# Side-chain requirements of a minibinder against a DODA-type dioxygenase

The target was a DODA-type extradiol aromatic ring-opening family dioxygenase from Gammaproteobacteria, possibly a single domain of the full protein. Its binding site comprised largely hydrophobic β-strands and the helices and loops around them.

Target sequence: MKHSPNILFISHGGGPMTLLGDEGHKEMVNCLQDIATKIIKPSAIIVVSAHWEETLPTITSGDKPSLIYDYYGFPQESYEIEYPCVGDPQLAEQIYNLLESAGIDANLNEQRGFDHGLFVPLKIMYPNADIPCVQLSLVNSLDPD

Starting minibinder, 63 residues: MLRVLRQIAKLLEEDPDRSYLFIIHFGRKNKPRARKFFKKLKNNFRQPYVIEDDGTLSIYVKK

In silico complex, binder last:
Amino acid sequence: MKHSPNILFISHGGGPMTLLGDEGHKEMVNCLQDIATKIIKPSAIIVVSAHWEETLPTITSGDKPSLIYDYYGFPQESYEIEYPCVGDPQLAEQIYNLLESAGIDANLNEQRGFDHGLFVPLKIMYPNADIPCVQLSLVNSLDPD
Amino acid sequence: MLRVLRQIAKLLEEDPDRSYLFIIHFGRKNKPRARKFFKKLKNNFRQPYVIEDDGTLSIYVKK
Repeated sequence: MKHSPNILFISHGGGPMTLLGDEGHKEMVNCLQDIATKIIKPSAIIVVSAHWEETLPTITSGDKPSLIYDYYGFPQESYEIEYPCVGDPQLAEQIYNLLESAGIDANLNEQRGFDHGLFVPLKIMYPNADIPCVQLSLVNSLDPD
Repeated sequence: MLRVLRQIAKLLEEDPDRSYLFIIHFGRKNKPRARKFFKKLKNNFRQPYVIEDDGTLSIYVKK
């Protein structure tokens, strides 16, 4: 049962409020839950978040990344959100090697945790935090190529 | 960035033992970048799921 990878593009803000039961985010919560029921549960998840930019594509390679509460001005419970999913160092290295062999300089980062661009949608889609994840930085060049 | 994502997608398609989900998440303040990337995404990938800034879900099928 081999298919092209499932790709989910989210153009929706609101930080941690989607996890706190905010009425203005109910449609996003429902959409994420619906998608999670429609796709085969992935064996690993790769997240690109606009909240992490580097000059080179950089991949988290730690075993148990911490969370980064990269927001401010929200209720205290938003800084207590837990999503203890593990990283995937083997996948991170595979991505790194692929990019390098394709002539794209890249970095691995064992110390960088997961920001809310990762843990907010995933806590909705896969609340058990049982799927290994890596986060990949955006490249802060505006050139898409 | 698109070149990076295309290389990663090739890796993911060639792995017969694992299934993957690739999430690309732009916030509200990144609308111009999100629109630029989204236009290229729908032309280069099969059936991306897209959650718009008003919360609606779209599925684009490459012809």

All structures and outcomes reported here were predicted by a structural model and have not been verified experimentally.

In the starting design, the binder's first strand (Y20 to F26) paired with target segments N6 to H12 and A44 to A50. Its second strand (Y49 to I51) ran along target I7 to S11, while its first helix lay against target Q94 to I104. Each candidate was made from the running best, initially this design, and compared with it. Mutations always refer to the binder.

## 1. Candidate E52->D

E52->D was predicted to be harmless, but brought no gain. Both acidic residues only grazed target S11 and H12 from the second strand, suggesting that the extra length of glutamate mattered little. The starting design was retained.

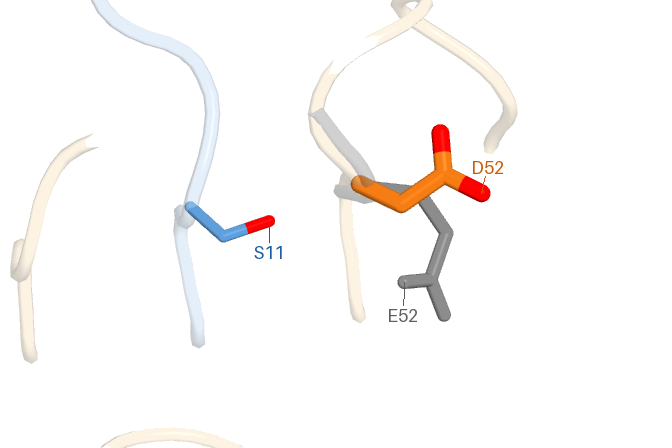
E52->D beside target S11, with the old side chain in gray, the new one in orange and the target in blue. The close-ups each come from a single predicted structure, whose polar contacts are dashed; the text follows the consensus of the predictions, so the two can differ.

## 2. Candidate L11->M

Predicted affinity was essentially unchanged by L11->M. In the first helix, leucine had contacted target Q94, and the more flexible methionine also reached target I95 and L98. The wider contact gave no net advantage, and the mutation was not kept.

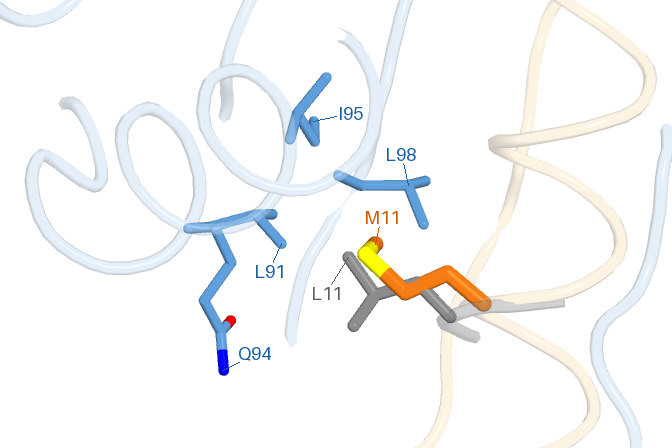
L11->M with target L91, Q94, I95 and L98.

## 3. Candidate E13->D, F26->Y, V50->F

The modelled interface improved with E13->D, F26->Y and V50->F. At the end of the first strand, Y26 kept its backbone hydrogen bonds but exchanged packing against target A50 and L138 for target F9, I10 and S11. In the second strand, F50 met target F9 as valine had, and loop residue D13 came just within reach of target N6.

Gathering aromatic rings around target F9 may have helped, although no mutation was tested alone. This candidate became the running best.

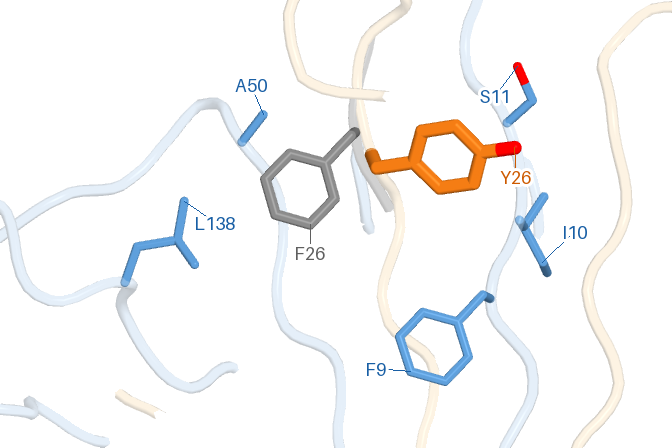
F26->Y with target F9, I10, S11, A50 and L138.

## 4. Candidate P16->G, Q47->I, Y49->M

Combining P16->G, Q47->I and Y49->M sharply decreased predicted affinity. In the second strand, Y49 had hydrogen-bonded to target H3, rested against target P5, L8 and I35, and paired with the target backbone; methionine merely contacted target F9. Loop residue I47 lost glutamine's hydrogen bonds to the backbone of target K2 and S4, while G16 only skimmed the target's N-terminus. A looser hold on this terminal stretch was a plausible cause, and the set was discarded.

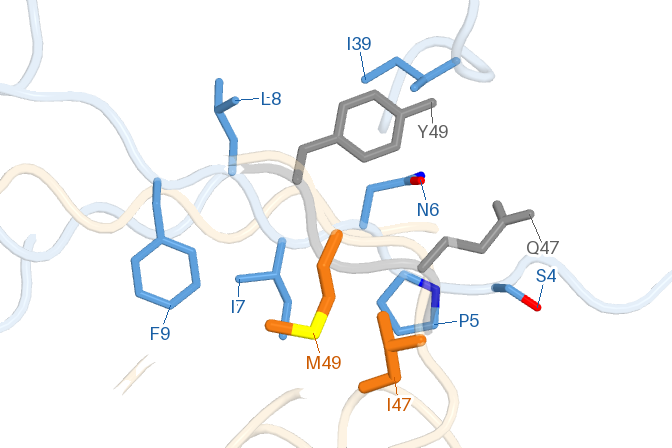
Y49->M and Q47->I with target S4 to F9 and I39.

## 5. Candidate F22->L, H25->D, G55->H

With F22->L, H25->D and G55->H, the binder was predicted to bind more weakly. In the first strand, the smaller L22 no longer reached target V48, and D25 lost target S49, P121 and a hydrogen bond to the backbone of target G117. H55, in the third strand, met target M28, and the binder shifted position. Poorer filling of the site may have contributed; none of the mutations was kept.

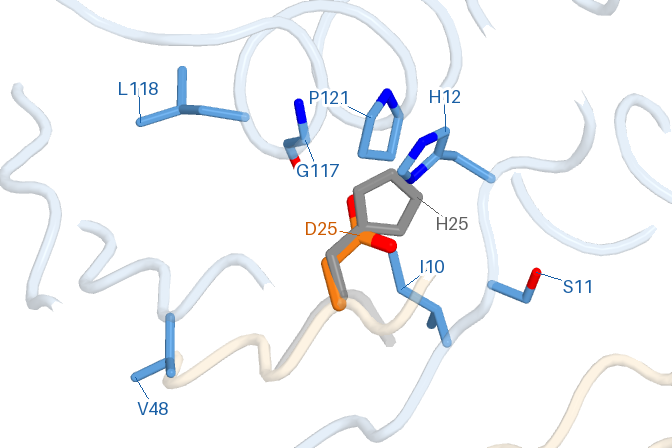
H25->D with target I10, H12, V48, G117 and P121.

## 6. Candidate G55->H

On its own, G55->H was predicted to be very harmful. Glycine had lain lightly against target E27, M28 and C31, whereas histidine made a backbone hydrogen bond to target S11 in a displaced complex. The binder's first helix also lost contact with target I95 and L136.

There was probably too little room for a bulky residue beside the target helix, though the contacts did not explain why the preceding triple mutant suffered less. Glycine was retained.

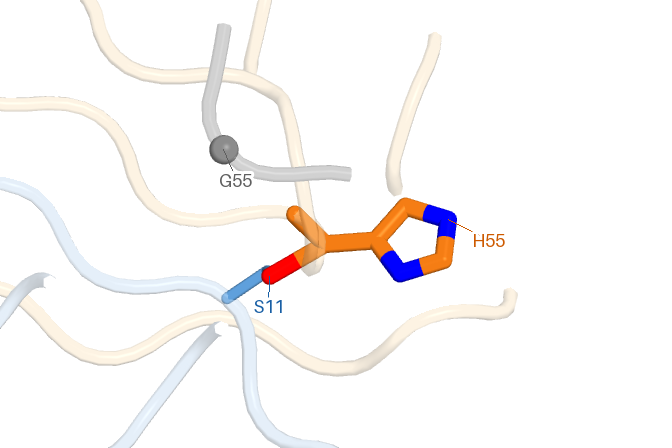
G55->H near target S11, with the old binder superimposed on the new pose.

## 7. Candidate L2->Y

The modelled interface deteriorated with L2->Y. At the start of the first helix, either residue made only marginal contact with target D145, so the local contacts offered no explanation. The running best stood.

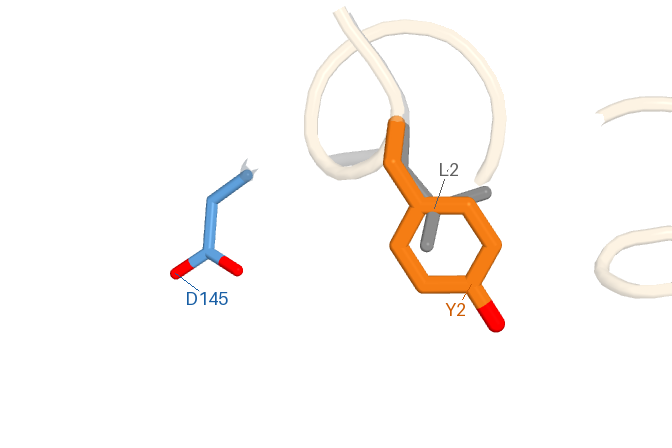
L2->Y beside target D145.

## 8. Candidate S19->P

Predicted affinity increased with S19->P. In the loop before the first strand, proline remained backbone-paired with target S43 but lost serine's bond to target A44. Elsewhere, binder D13 and E14 gained hydrogen bonds to target N6 and Q94, respectively, while binder R18 lost its salt bridge to target D88.

Because proline restricts backbone rotation, it may have held the loop in a favorable shape. The mutation was added to the running best.

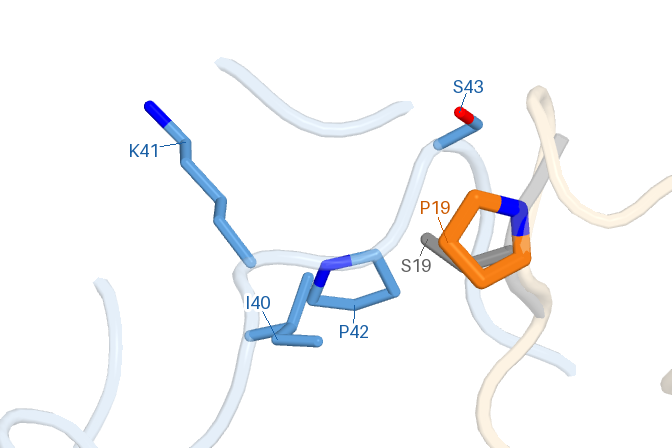
S19->P with target I40, K41, P42 and S43.

## 9. Candidate R18->Y

R18->Y was predicted to be harmful. Tyrosine engaged target S43 more closely than arginine had, through packing and a backbone hydrogen bond. However, the bonds from binder D13 and E14 in the same loop disappeared, as did the contact between binder I51 and target I10. These losses apparently outweighed the local gain, and arginine stayed.

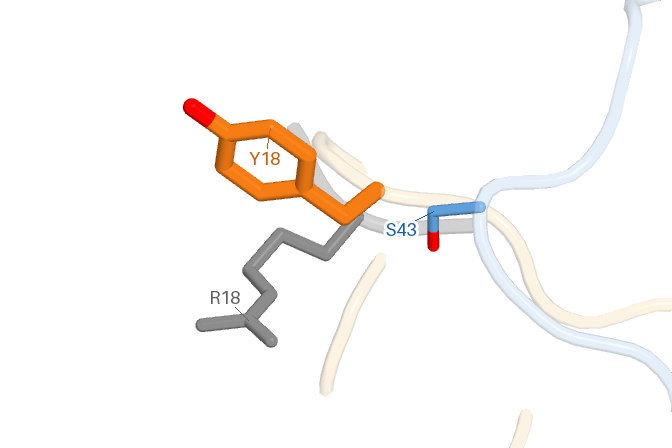
R18->Y beside target S43.

## 10. Candidate F22->L, H25->D, D54->N

A large decrease in predicted affinity followed F22->L, H25->D and D54->N. Again, L22 fell short of target V48, and D25 lost target S49 and the hydrogen bond to target G117. Loop residue N54 gave up faint contacts with target E27 and M28.

Since G55 was intact this time, the result cast suspicion on the strand mutations, perhaps because a carboxylate is costly to bury beside target I10. Neither was isolated, and the candidate was set aside.

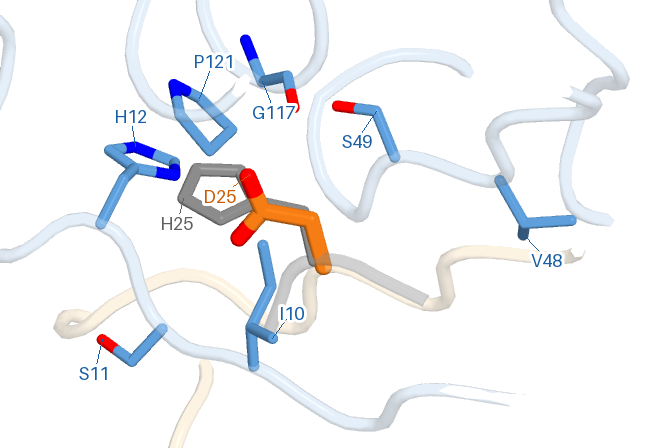
H25->D with target I10, H12, S49, G117 and P121.

## 11. Candidate I24->K, Y26->I, P48->E

The modelled interface deteriorated severely under I24->K, Y26->I and P48->E. K24 preserved the strand pairing but traded target I7 for target V48, bringing a charge into hydrophobic surroundings. E48 likewise placed a charge against target I7, where the loop proline had rested. I26 lost packing with target I10 and S11 and the backbone bond to target H12. Any of these could have been costly, and none was carried forward.

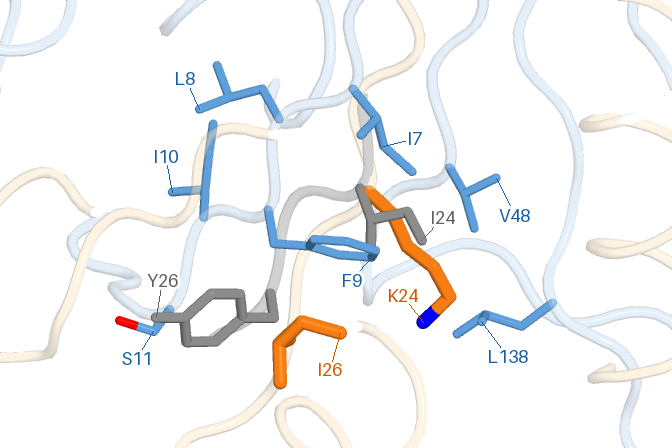
I24->K and Y26->I with target I7 to S11, V48 and L138.

## 12. Candidate V4->I, H25->R, E52->D

The candidate bearing V4->I, H25->R and E52->D was predicted to bind more weakly. In the first helix, I4 kept valine's partners, target P57, L99 and I104, and D52 remained peripheral. R25 gained hydrogen bonds to the backbone of target I10 and S11, but lost histidine's bond to target H12 and its pairing with target A50. The long arginine may therefore have disturbed the strand. The running best was unchanged.

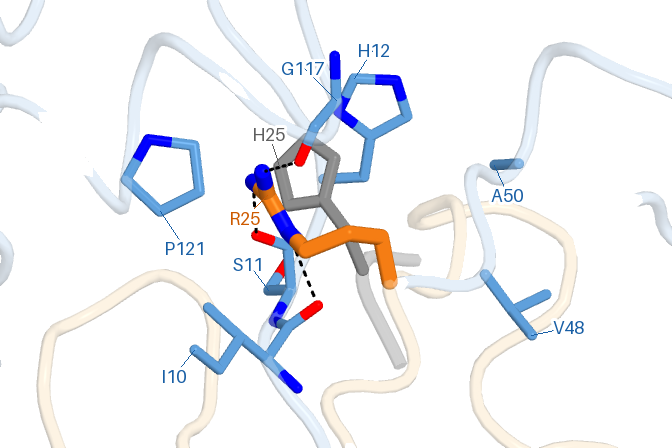
H25->R with target I10, S11, H12, A50 and G117.

## 13. Candidate V4->L, L21->F, F37->E

Together, V4->L, L21->F and F37->E were predicted to be strongly harmful. L4 retained the same neighbors, and F21 extended the first strand's contacts to target I7, I39, I45 and M125. In the second helix, however, E37 abandoned phenylalanine's contact with target F9. Uncovering that ring, or crowding around binder position 21, could have accounted for the result. All three mutations were dropped.

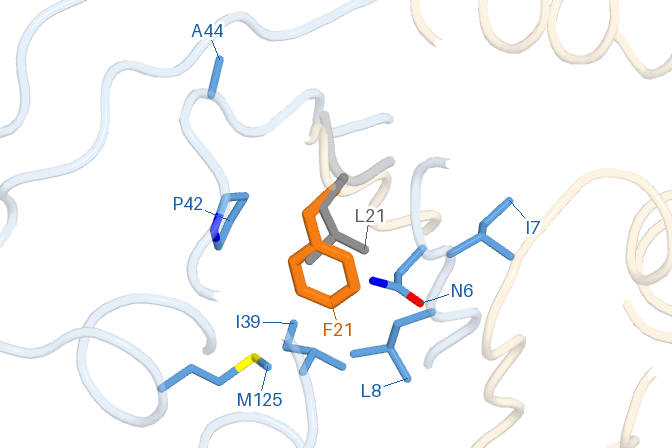
L21->F with target N6, I7, L8, I39, P42 and M125.

## 14. Candidate R18->A, K36->E, E52->Y

Predicted affinity decreased steeply with R18->A, K36->E and E52->Y. Binder position 18 still only brushed target S43, and position 36 had no lasting partner before or after. Unlike the peripheral glutamate, Y52 pressed against target H12 and M28 and paired with target F9 and S11. The binder moved, and its D13 and E14 hydrogen bonds were lost, possibly as it accommodated the ring. The candidate was not adopted.

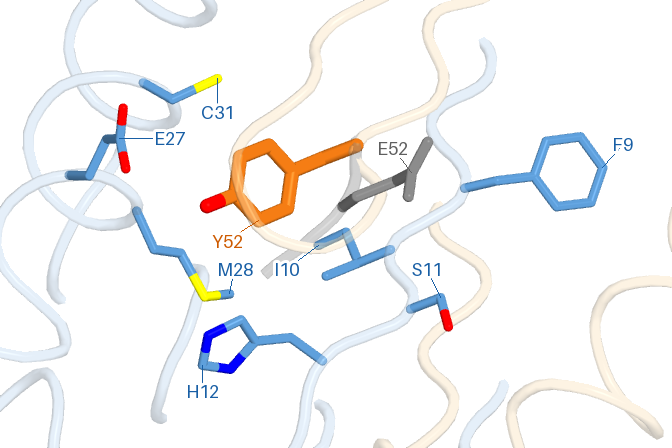
E52->Y with target F9 to H12, E27, M28 and C31.

## 15. Candidate M1->S, L2->N, P19->W

Much weaker binding was predicted for M1->S, L2->N and P19->W. Neither polar N-terminal residue engaged the target, whereas binder M1 had covered target L138 and V139. W19 added contacts with target I40, K41 and P42, but binder E14 lost its bond to target Q94. Losing either the hydrophobic anchor or the loop's rigidity may have been responsible, and the set was rejected.

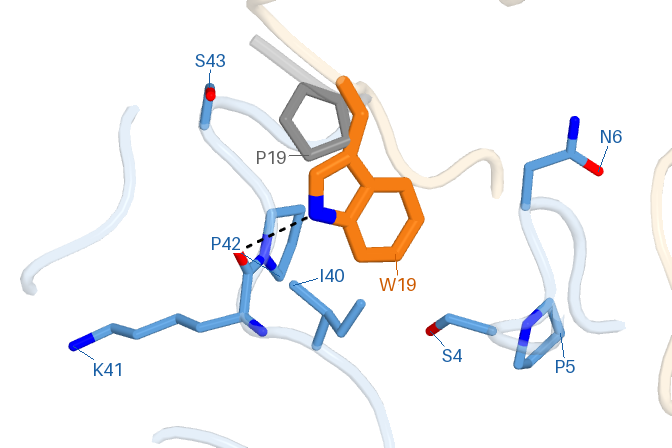
P19->W with target S4 to N6 and I40 to S43.

## 16. Candidate P19->K, R28->L, I59->P

With P19->K, R28->L and I59->P, the modelled interface deteriorated greatly. K19 kept the backbone bond to target S43, and loop position 28 stayed at the margin near target H12. P59 lost isoleucine's contact with target M1 and, lacking an amide hydrogen, may have disrupted the binder's third strand. Removing binder P19 could also have loosened its loop. These mutations were not kept.

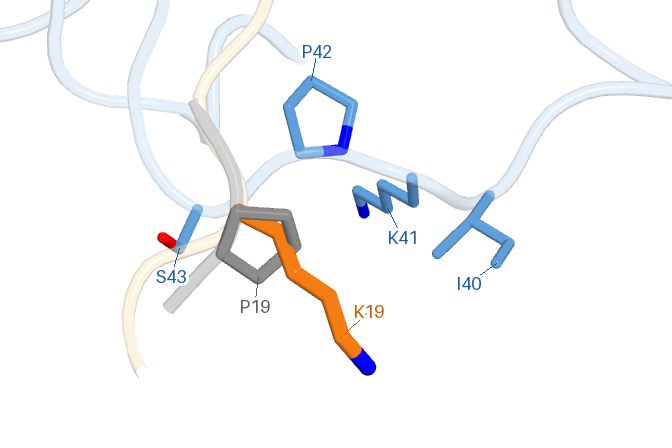
P19->K with target I40, K41, P42 and S43.

## The final design and the preferences of the site

Candidate 8 was the best overall, carrying E13->D, S19->P, F26->Y and V50->F. Its interface was modelled with confidence and was greatly improved over that of the starting design.

Final sequence: MLRVLRQIAKLLDEDPDRPYLFIIHYGRKNKPRARKFFKKLKNNFRQPYFIEDDGTLSIYVKK

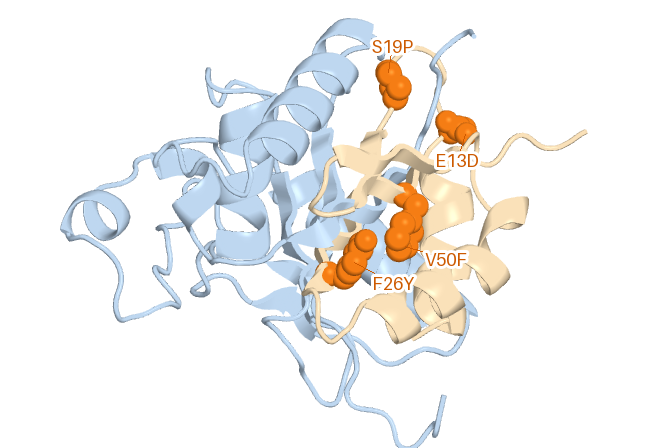
The final complex, with the target in pale blue, the binder in pale orange and side chains that differ from the start as orange spheres.

The predictions favored a central binder strand paired with the target along both edges, with hydrophobic residues at L21 to I24 and histidine at position 25, near target H12 and G117. They also favored an aromatic cluster of binder Y26, F37, F38 and F50 around target F9. Binder R46, Q47 and Y49 hydrogen-bonded to the target's N-terminal stretch, while nonpolar M1, V4, I8, L11 and I51 covered the flanking surfaces. Single mutations supported proline over serine at binder position 19 and glycine over histidine at position 55.

The predictions disfavored candidates that introduced charge at binder positions 24, 25, 37 or 48, a ring at 52 or 55, polar residues at the N-terminus, or proline in the third strand, although most of this evidence came from combined mutations. Larger side chains that added local contacts often brought no predicted benefit when established interactions were lost elsewhere.